How can a small protein grip a surface where greasy and charged groups sit side by side? The target, a bacterial glycosyl hydrolase family 32 N-terminal domain-containing protein, presents strands and loops that mix hydrophobic side chains with histidines, acids and bases. A binder has to cover the nonpolar parts while leaving the polar ones with partners or access to water.

Target sequence: MISWARYEGNPVVKVRPGGYDAEFCSDGKVFRDGDHWVMIYFGVGQGGAHIMAAFSRDLLHWTSHPEPLYKAGGHPRGLDKTYAHKVSLVYDPARDTLFMYYCAVGDQGRGICLLTDKPVPALHGGP

Starting minibinder, 94 residues: QTTQTQTVRARPRDPNDPNAYTVRVVAEGFDPGATFKYTQDIDISVDDPRIVVTKPVRSSRGDLIAVRYEVTPRRDGDDVLADVHISAVRVPDQ

Structure prediction before any mutation:
């Protein structure tokens, strides 16, 4: 049987007035990185939705970086002009590369874009 | 100090790929009252300029310093230069 206790320190990541997550923080995903923990979430503020990172030593106290991990509007063709959010992360051991898929919103509509932590050559003749 | 800007000459990374470079960036001064200096090599492709890297690093006092590098490469003649915006946040011990 599993029972849940409410943590009294909620919310563990709070909005920050004037920042990239000033309006809200959402969709946190937590993973261990060595001797600490990382939360990837998105924040809304500064006219868009942005991929944010926070760090913790104990899973309870979180420190958000004041600047986004990835700010909306970074794609040179404007694919994520307004939003970069709703992240899914996959580690590829064959390439030793982290793949970060995200929902991109721009003038051309919505789509799924990809960032990687090491350059990956584009494949010829893709879909 | 929580932000810095540098311009650095990138070095070729792969003789078979004319867009492959590595940028060496030194982050320092982000942990007041302690000596903090951290060298980070960042692999880039010149035709993909908006590279962001975040690296948590331990200071001499044991705090984590989460360093963020935003790297924008540009060609300057036969050289590749990188403009680097560096920012950091201290994650204290509990």
């Amino acid at each position: 049987m599993i029972s849940w206790a409410r943590y009294e320190g909620n919310p563990v990541v709070k909005v920050r007035p004037g920042g990239y997550d000033a309006e809200f923080c959402s969709d946190g995903k937590v993973f261990r990185d060595g001797d600490h923990w990382v939360m990837i979430y998105f924040g809304v503020g500064q006219g868009g939705a942005h991929i944010m990172a926070a760090f913790s030593r104990d899973l309870l106290h979180w420190t958000s970086h004041p600047e986004p991990l990835y700010k909306a509007g970074g794609h040179p063709r404007g694919l994520d002009k307004t939003y970069a959010h709703k992240v899914s992360l996959v580690y590829d051991p064959a390439r030793d590369t982290l793949f970060m898929y995200y929902c991109a919103v721009g003038d051309q509509g919505r789509g799924i874009c990809l960032l990687t932590d090491k350059p990956v050559p584009a494949l010829h003749g893709g879909p | 100090q929580t932000t810095q800007t540098q311009t650095v000459r990138a070095r070729p990374r792969d003789p078979n790929d004319p867009n492959a470079y590595t940028v060496r960036v030194v982050a320092e001064g982000f942990d007041p009252g302690a000596t903090f200096k951290y060298t980070q090599d960042i692999d880039i492709s010149v035709d993909d300029p908006r590279i962001v890297v975040t690296k948590p690093v331990r200071s001499s006092r044991g705090d984590l310093i989460a360093v963020r590098y935003e790297v924008t490469p540009r060609r300057d003649g036969d050289d590749v230069l990188a403009d680097v915006h560096i920012s950091a946040v201290r994650v204290p011990d509990q």

All structures and outcomes here come from computation, with nothing measured. Each step alters the parent sequence, meaning the best design so far, and is compared with it. Changes are always in the binder.

## Step 1: T54M

Binder Thr54, on strand 4, rests against target Phe55. What does T54M do?

Prediction: The variant is expected to be a stronger binder and becomes the parent sequence. Met54 keeps that contact and also reaches target Ala53, His65 and Leu69. Its long, flexible side chain probably covers nonpolar surface beyond the reach of threonine.

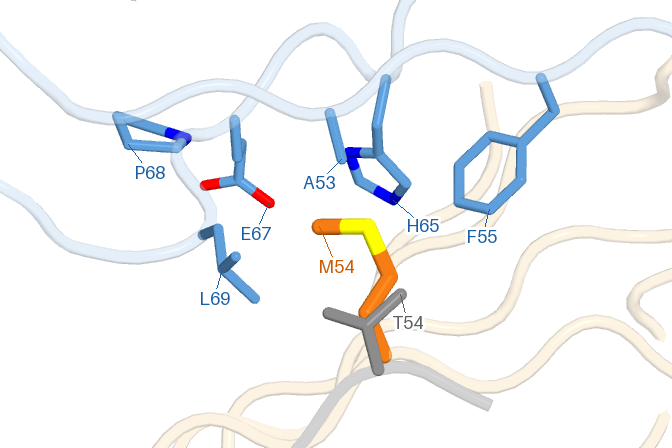
T54M, with the old side chain gray, the new one orange, and target residues including Phe55, His65 and Leu69 blue. Each close-up shows one of several predicted models, with close polar atoms joined by dashes; the text counts only contacts that most of the models share.

## Step 2: V23A

Binder Val23, on strand 2, has no lasting contact with the target. Does V23A matter?

Prediction: The change is predicted to be tolerated, and the parent sequence stays. Alanine makes no steady contact either, as suits a position outside the interface.

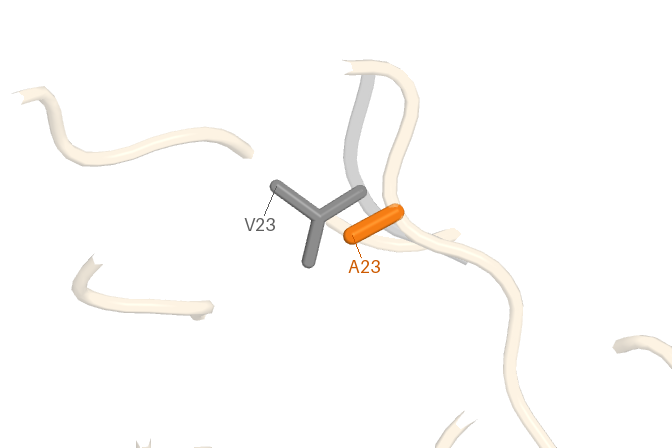
V23A, with no target residue near enough to draw.

## Step 3: S87A

On strand 6, binder Ser87 hydrogen-bonds to target Glu67 and, through its backbone, to target His65. What follows from S87A?

Prediction: Predicted binding is about the same, so serine stays. Ala87 keeps the backbone bond but loses the one to Glu67, and binder Val89 leaves target Thr63. The hydroxyl appears to add little, perhaps because water can replace it.

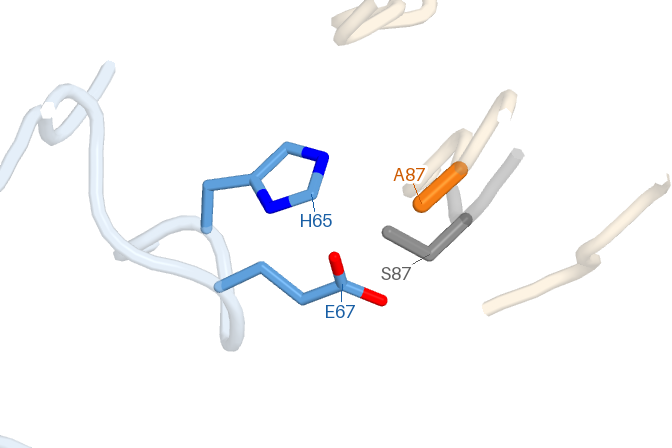
S87A beside target His65 and Glu67.

## Step 4: R13H, P56H, R68Y, S87W

Binder loop residue Arg13 grazes target Pro119, and Pro56 on strand 4 lies against target His36 and Phe55. Arg68, on binder strand 5, lies along target His65 and Glu67, forms a salt bridge with the latter and hydrogen-bonds to the backbone of target Pro68. Binder Ser87 bonds to the same histidine and glutamate. How do R13H, P56H, R68Y and S87W fare together?

Prediction: Predicted binding is far weaker, and all four are dropped. The variant cannot be placed reliably on the target, so its contacts are unknown. Crowding by rings and loss of the salt bridge are plausible causes, but no single change can be blamed.

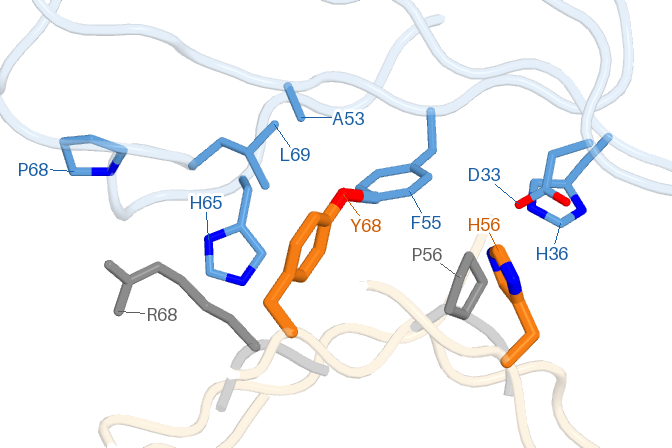
R68Y and P56H, with target residues including His36, Phe55 and His65.

## Step 5: P56A

Binder Pro56 sits against target His36 and Phe55. What happens with P56A?

Prediction: The variant outperforms the parent sequence in silico and replaces it. Ala56 keeps both contacts, although binder Met54 loses target Ala53 and binder Val89 loses target Thr63. The contacts do not explain the gain. Alanine may suit the strand better, since proline restricts the backbone and lacks an amide hydrogen.

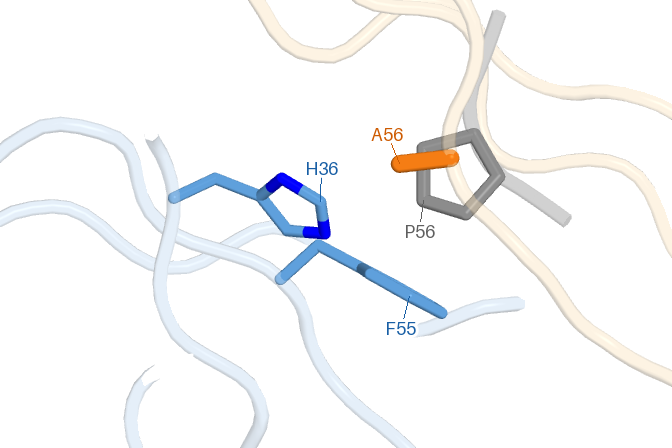
P56A beside target His36 and Phe55.

## Step 6: V52A

Binder Val52, on strand 4, leans on target Leu69. What is the effect of V52A?

Prediction: The two designs perform alike in silico, and valine is retained. Ala52 only brushes Leu69, suggesting that this hydrophobic contact contributes little.

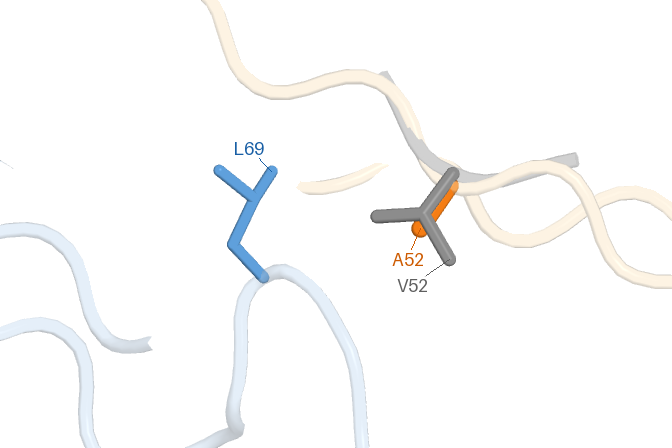
V52A beside target Leu69.

## Step 7: S45D

Binder Ser45, on strand 3, lightly touches target Pro119. How does S45D compare?

Prediction: Expected binding is essentially unchanged, and the change is not kept. Asp45 sits more fully against Pro119, but a carboxylate probably gains little from a nonpolar ring.

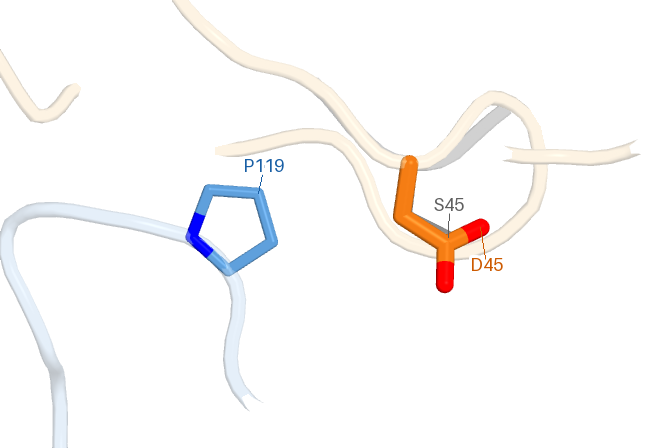
S45D beside target Pro119.

## Step 8: T5D, M54A, R68H, V91L

Binder Thr5, on strand 1, has no steady target partner, while Met54 covers target Phe55, His65 and Leu69. Binder Arg68 engages target His65, Glu67 and Pro68, and Val91 on strand 6 meets target Phe55 and Thr63. What comes of combining T5D, M54A, R68H and V91L?

Prediction: The set is predicted to be severely damaging and is discarded. Asp5 has no steady partner, Ala54 only skims target Phe55 and Leu69, His68 retains just target His65, and Leu91 just target Phe55. Binder Ser87 loses its bond to target Glu67, while binder Pro92 picks up target Thr63. Thinner packing and the missing salt bridge probably both matter, though their shares cannot be separated.

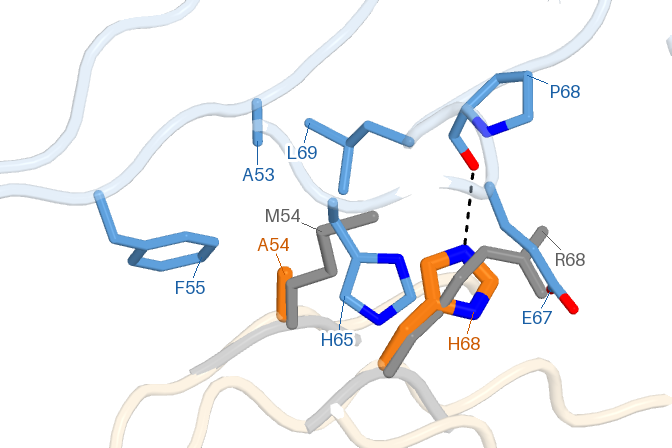
R68H and M54A, with target residues including Phe55, His65, Glu67 and Leu69.

## Step 9: A56H

Binder Ala56 touches target His36 and Phe55. What does A56H bring?

Prediction: Predicted binding is weaker, so alanine stays. His56 keeps both contacts and adds hydrogen bonds to target Asp33 and His36, while binder Pro49 meets target Pro76. The new bonds may fail to repay the cost of fitting in a larger polar ring and stripping away its water.

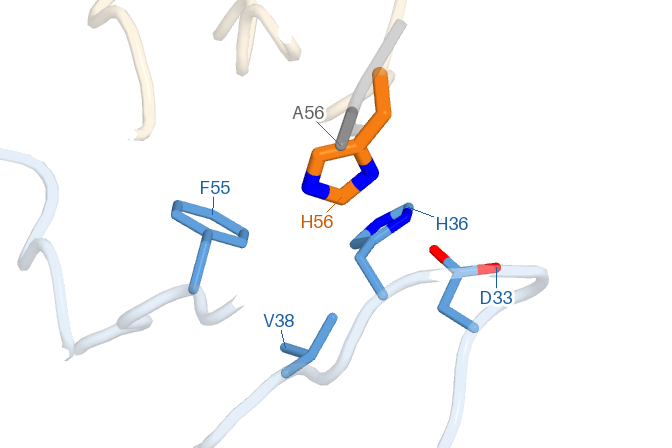
A56H among target Asp33, His36, Val38 and Phe55.

## Step 10: M54L

Binder Met54 spans target Phe55, His65 and Leu69. How does M54L, with another hydrophobic side chain, fare?

Prediction: Leucine underperforms in silico and is not adopted. It holds Phe55 and Leu69 but misses His65, and added packing elsewhere does not compensate. Like threonine, branched leucine seems to lack the reach of methionine.

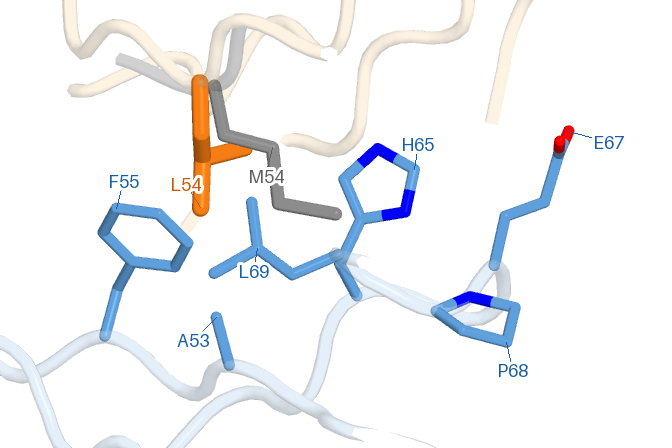
M54L, with target residues including Phe55, His65 and Leu69.

## Step 11: I51V

Binder Ile51 lies on strand 4 without a persistent target contact. Does I51V make a difference?

Prediction: Computed binding stays level, leaving the parent sequence in place. Valine also finds no steady partner, and binder Gln94 loses its contact with target His61 at no evident cost.

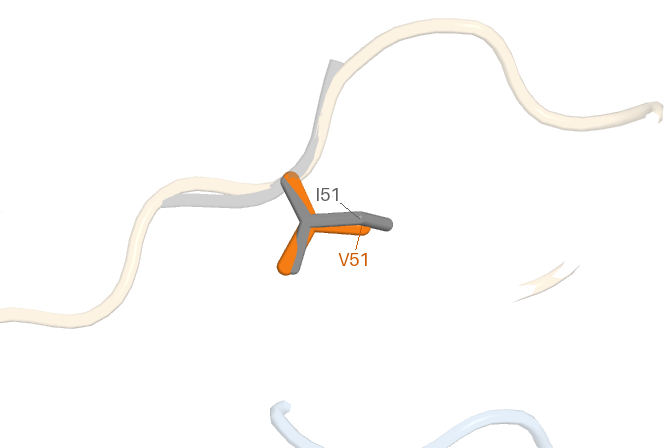
I51V, with no target residue within drawing range.

## Step 12: R13M

Binder Arg13 just reaches target Pro119 from its loop. What does R13M do?

Prediction: This change is predicted to be tolerated but is not carried forward. Met13 has no stable target contact, so neither the charge nor the glancing touch seems important.

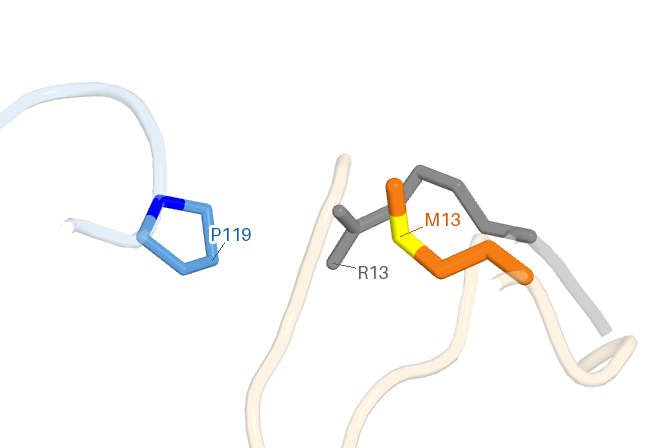
R13M near target Pro119.

## Step 13: K55R, L64S, D93N, Q94N

Binder Lys55, on strand 4, grazes target Phe55, and Leu64 on strand 5 rests on target His36 and Arg57. In the binder's tail, Asp93 forms a salt bridge with target Arg57 and Gln94 touches target His61. What results from K55R, L64S, D93N and Q94N?

Prediction: The combination is predicted to be advantageous, and all four enter the parent sequence. Arg55 forms a salt bridge with target Asp33, and Ser64 hydrogen-bonds to target His36 and Arg57. Asn93 has a hydrogen bond in place of the old salt bridge, and Asn94 stays on target His61. Binder Ala56 also gains a backbone bond to target His36. Better polar pairing is a likely explanation, but no change is tested alone.

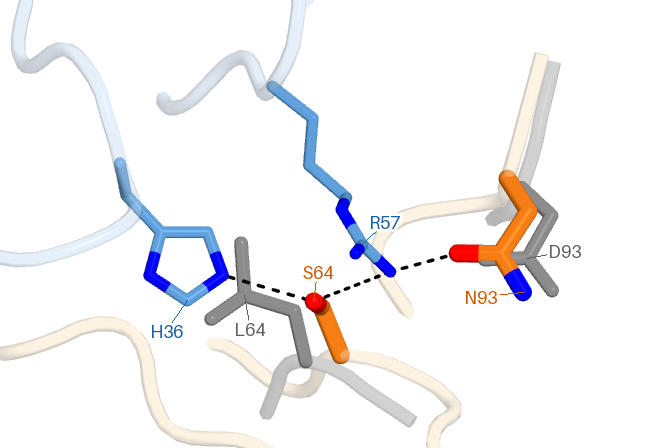
L64S and D93N beside target His36 and Arg57.

## Step 14: V57T, S64A, R68K, A88R

Binder Val57 (strand 4) and Ala88 (strand 6) brush target His36 and His65, respectively. Binder Ser64 bonds to target His36 and Arg57, while binder Arg68 holds target His65, Glu67 and Pro68. How does the design respond to V57T, S64A, R68K and A88R?

Prediction: It is expected to be a much weaker binder, and the parent sequence stands. No dependable arrangement of the complex emerges. Alanine lacks serine's hydroxyl and lysine cannot reproduce arginine's spread of hydrogen bonds, but the other changes could also be responsible.

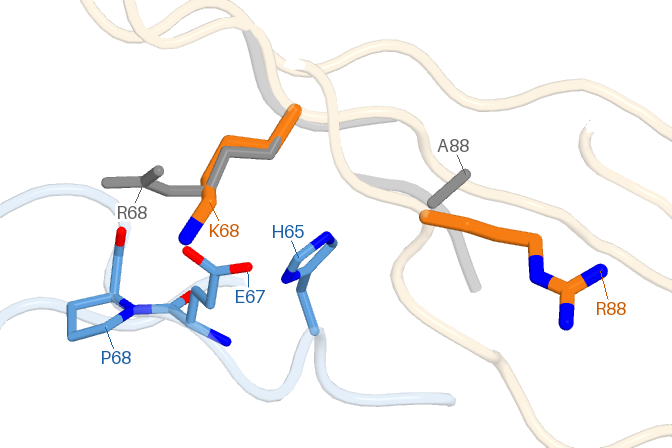
R68K and A88R, laid onto the earlier design's pose, near target His65, Glu67 and Pro68.

## Step 15: R61S

Binder Arg61 sits in a loop with no regular target partner. What follows from R61S?

Prediction: Predicted binding is stronger, and Ser61 joins the parent sequence. It has no steady partner either, so contacts offer no explanation. Serine might favor the turn between strands 4 and 5.

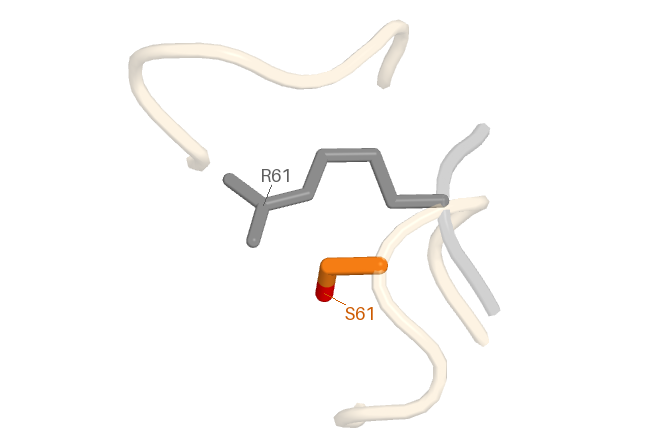
R61S, with no target residue close enough to show.

## Step 16: D63A

Binder Asp63, on strand 5, makes marginal contact with target Arg57. What is the effect of D63A?

Prediction: The change is predicted to be damaging, so aspartate remains. Ala63 has no steady target contact, and binder Val89 loses target Thr63, although binder Asn93 regains a hydrogen bond to target Arg57. The acid may attract that arginine from a distance or steady the nearby turn.

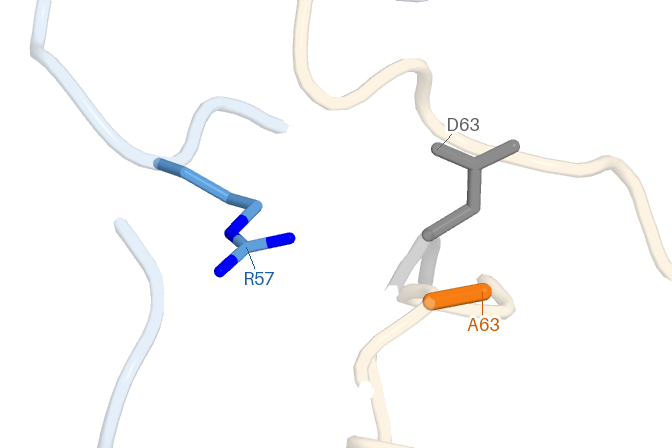
D63A near target Arg57.

## Step 17: S45Q

In the current parent sequence, binder Ser45 rests against target Pro119. How does S45Q fare?

Prediction: The variant underperforms in silico and is set aside. Gln45 still meets Pro119, while binder Asn93 loses its packing against target Arg57. Since aspartate is tolerated here in an earlier parent sequence, glutamine's extra length may nudge the binder, though the contacts leave the cause unclear.

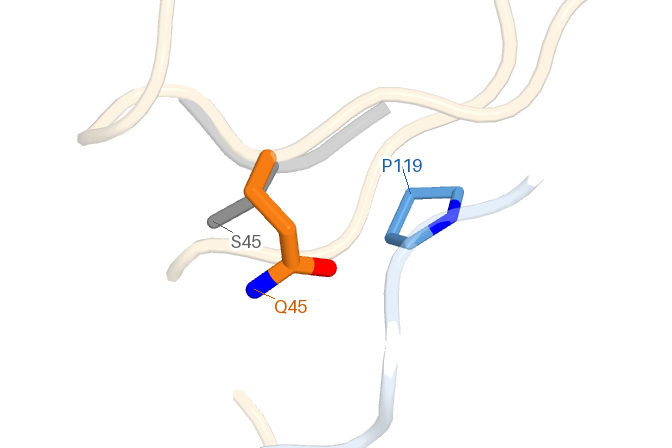
S45Q beside target Pro119.

## What the target wants

The best design carries T54M, K55R, P56A, R61S, L64S, D93N and Q94N. Its predicted binding is far stronger than that of the starting design, and its interface is modelled with confidence.

Final sequence: QTTQTQTVRARPRDPNDPNAYTVRVVAEGFDPGATFKYTQDIDISVDDPRIVVMRAVRSSSGDSIAVRYEVTPRRDGDDVLADVHISAVRVPNN

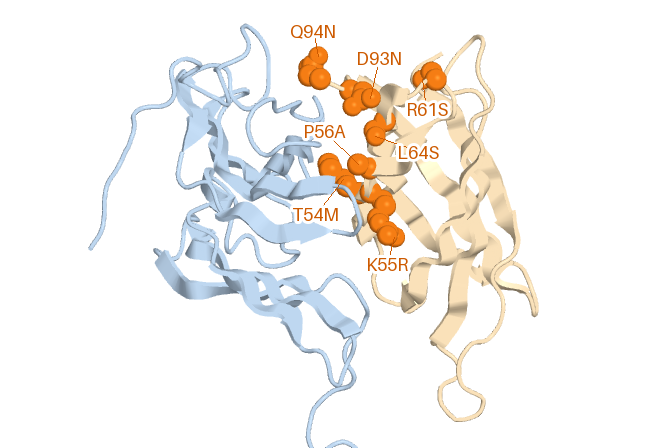
The final complex, with the target pale blue, the binder pale orange and side chains that differ from the start as orange spheres.

The predictions favor an interface carried by binder strands 4 to 6. At its center they prefer long, flexible methionine at binder position 54, spanning target Phe55, His65 and Leu69, and small alanine at position 56. Binder Ala66 and Val91 also cover target Phe55, and binder Val89 lies on target Thr63, His65 and Pro66.

Around this center, the favored design matches polar groups. Binder Arg55 and Arg58 pair with target Asp33 and Asp35, binder Ser64 bonds to target His36 and Arg57, and binder Arg68 pairs with target Glu67. None is tested alone, although every large predicted loss includes a replacement of Arg68. Near the binder's turn, serine is preferred to arginine at position 61 and aspartate to alanine at 63.

The changes tried singly at binder positions 13, 23, 51, 52 and 87 are predicted to matter little. The predictions advise against threonine or leucine at 54, proline or histidine at 56, and glutamine at 45.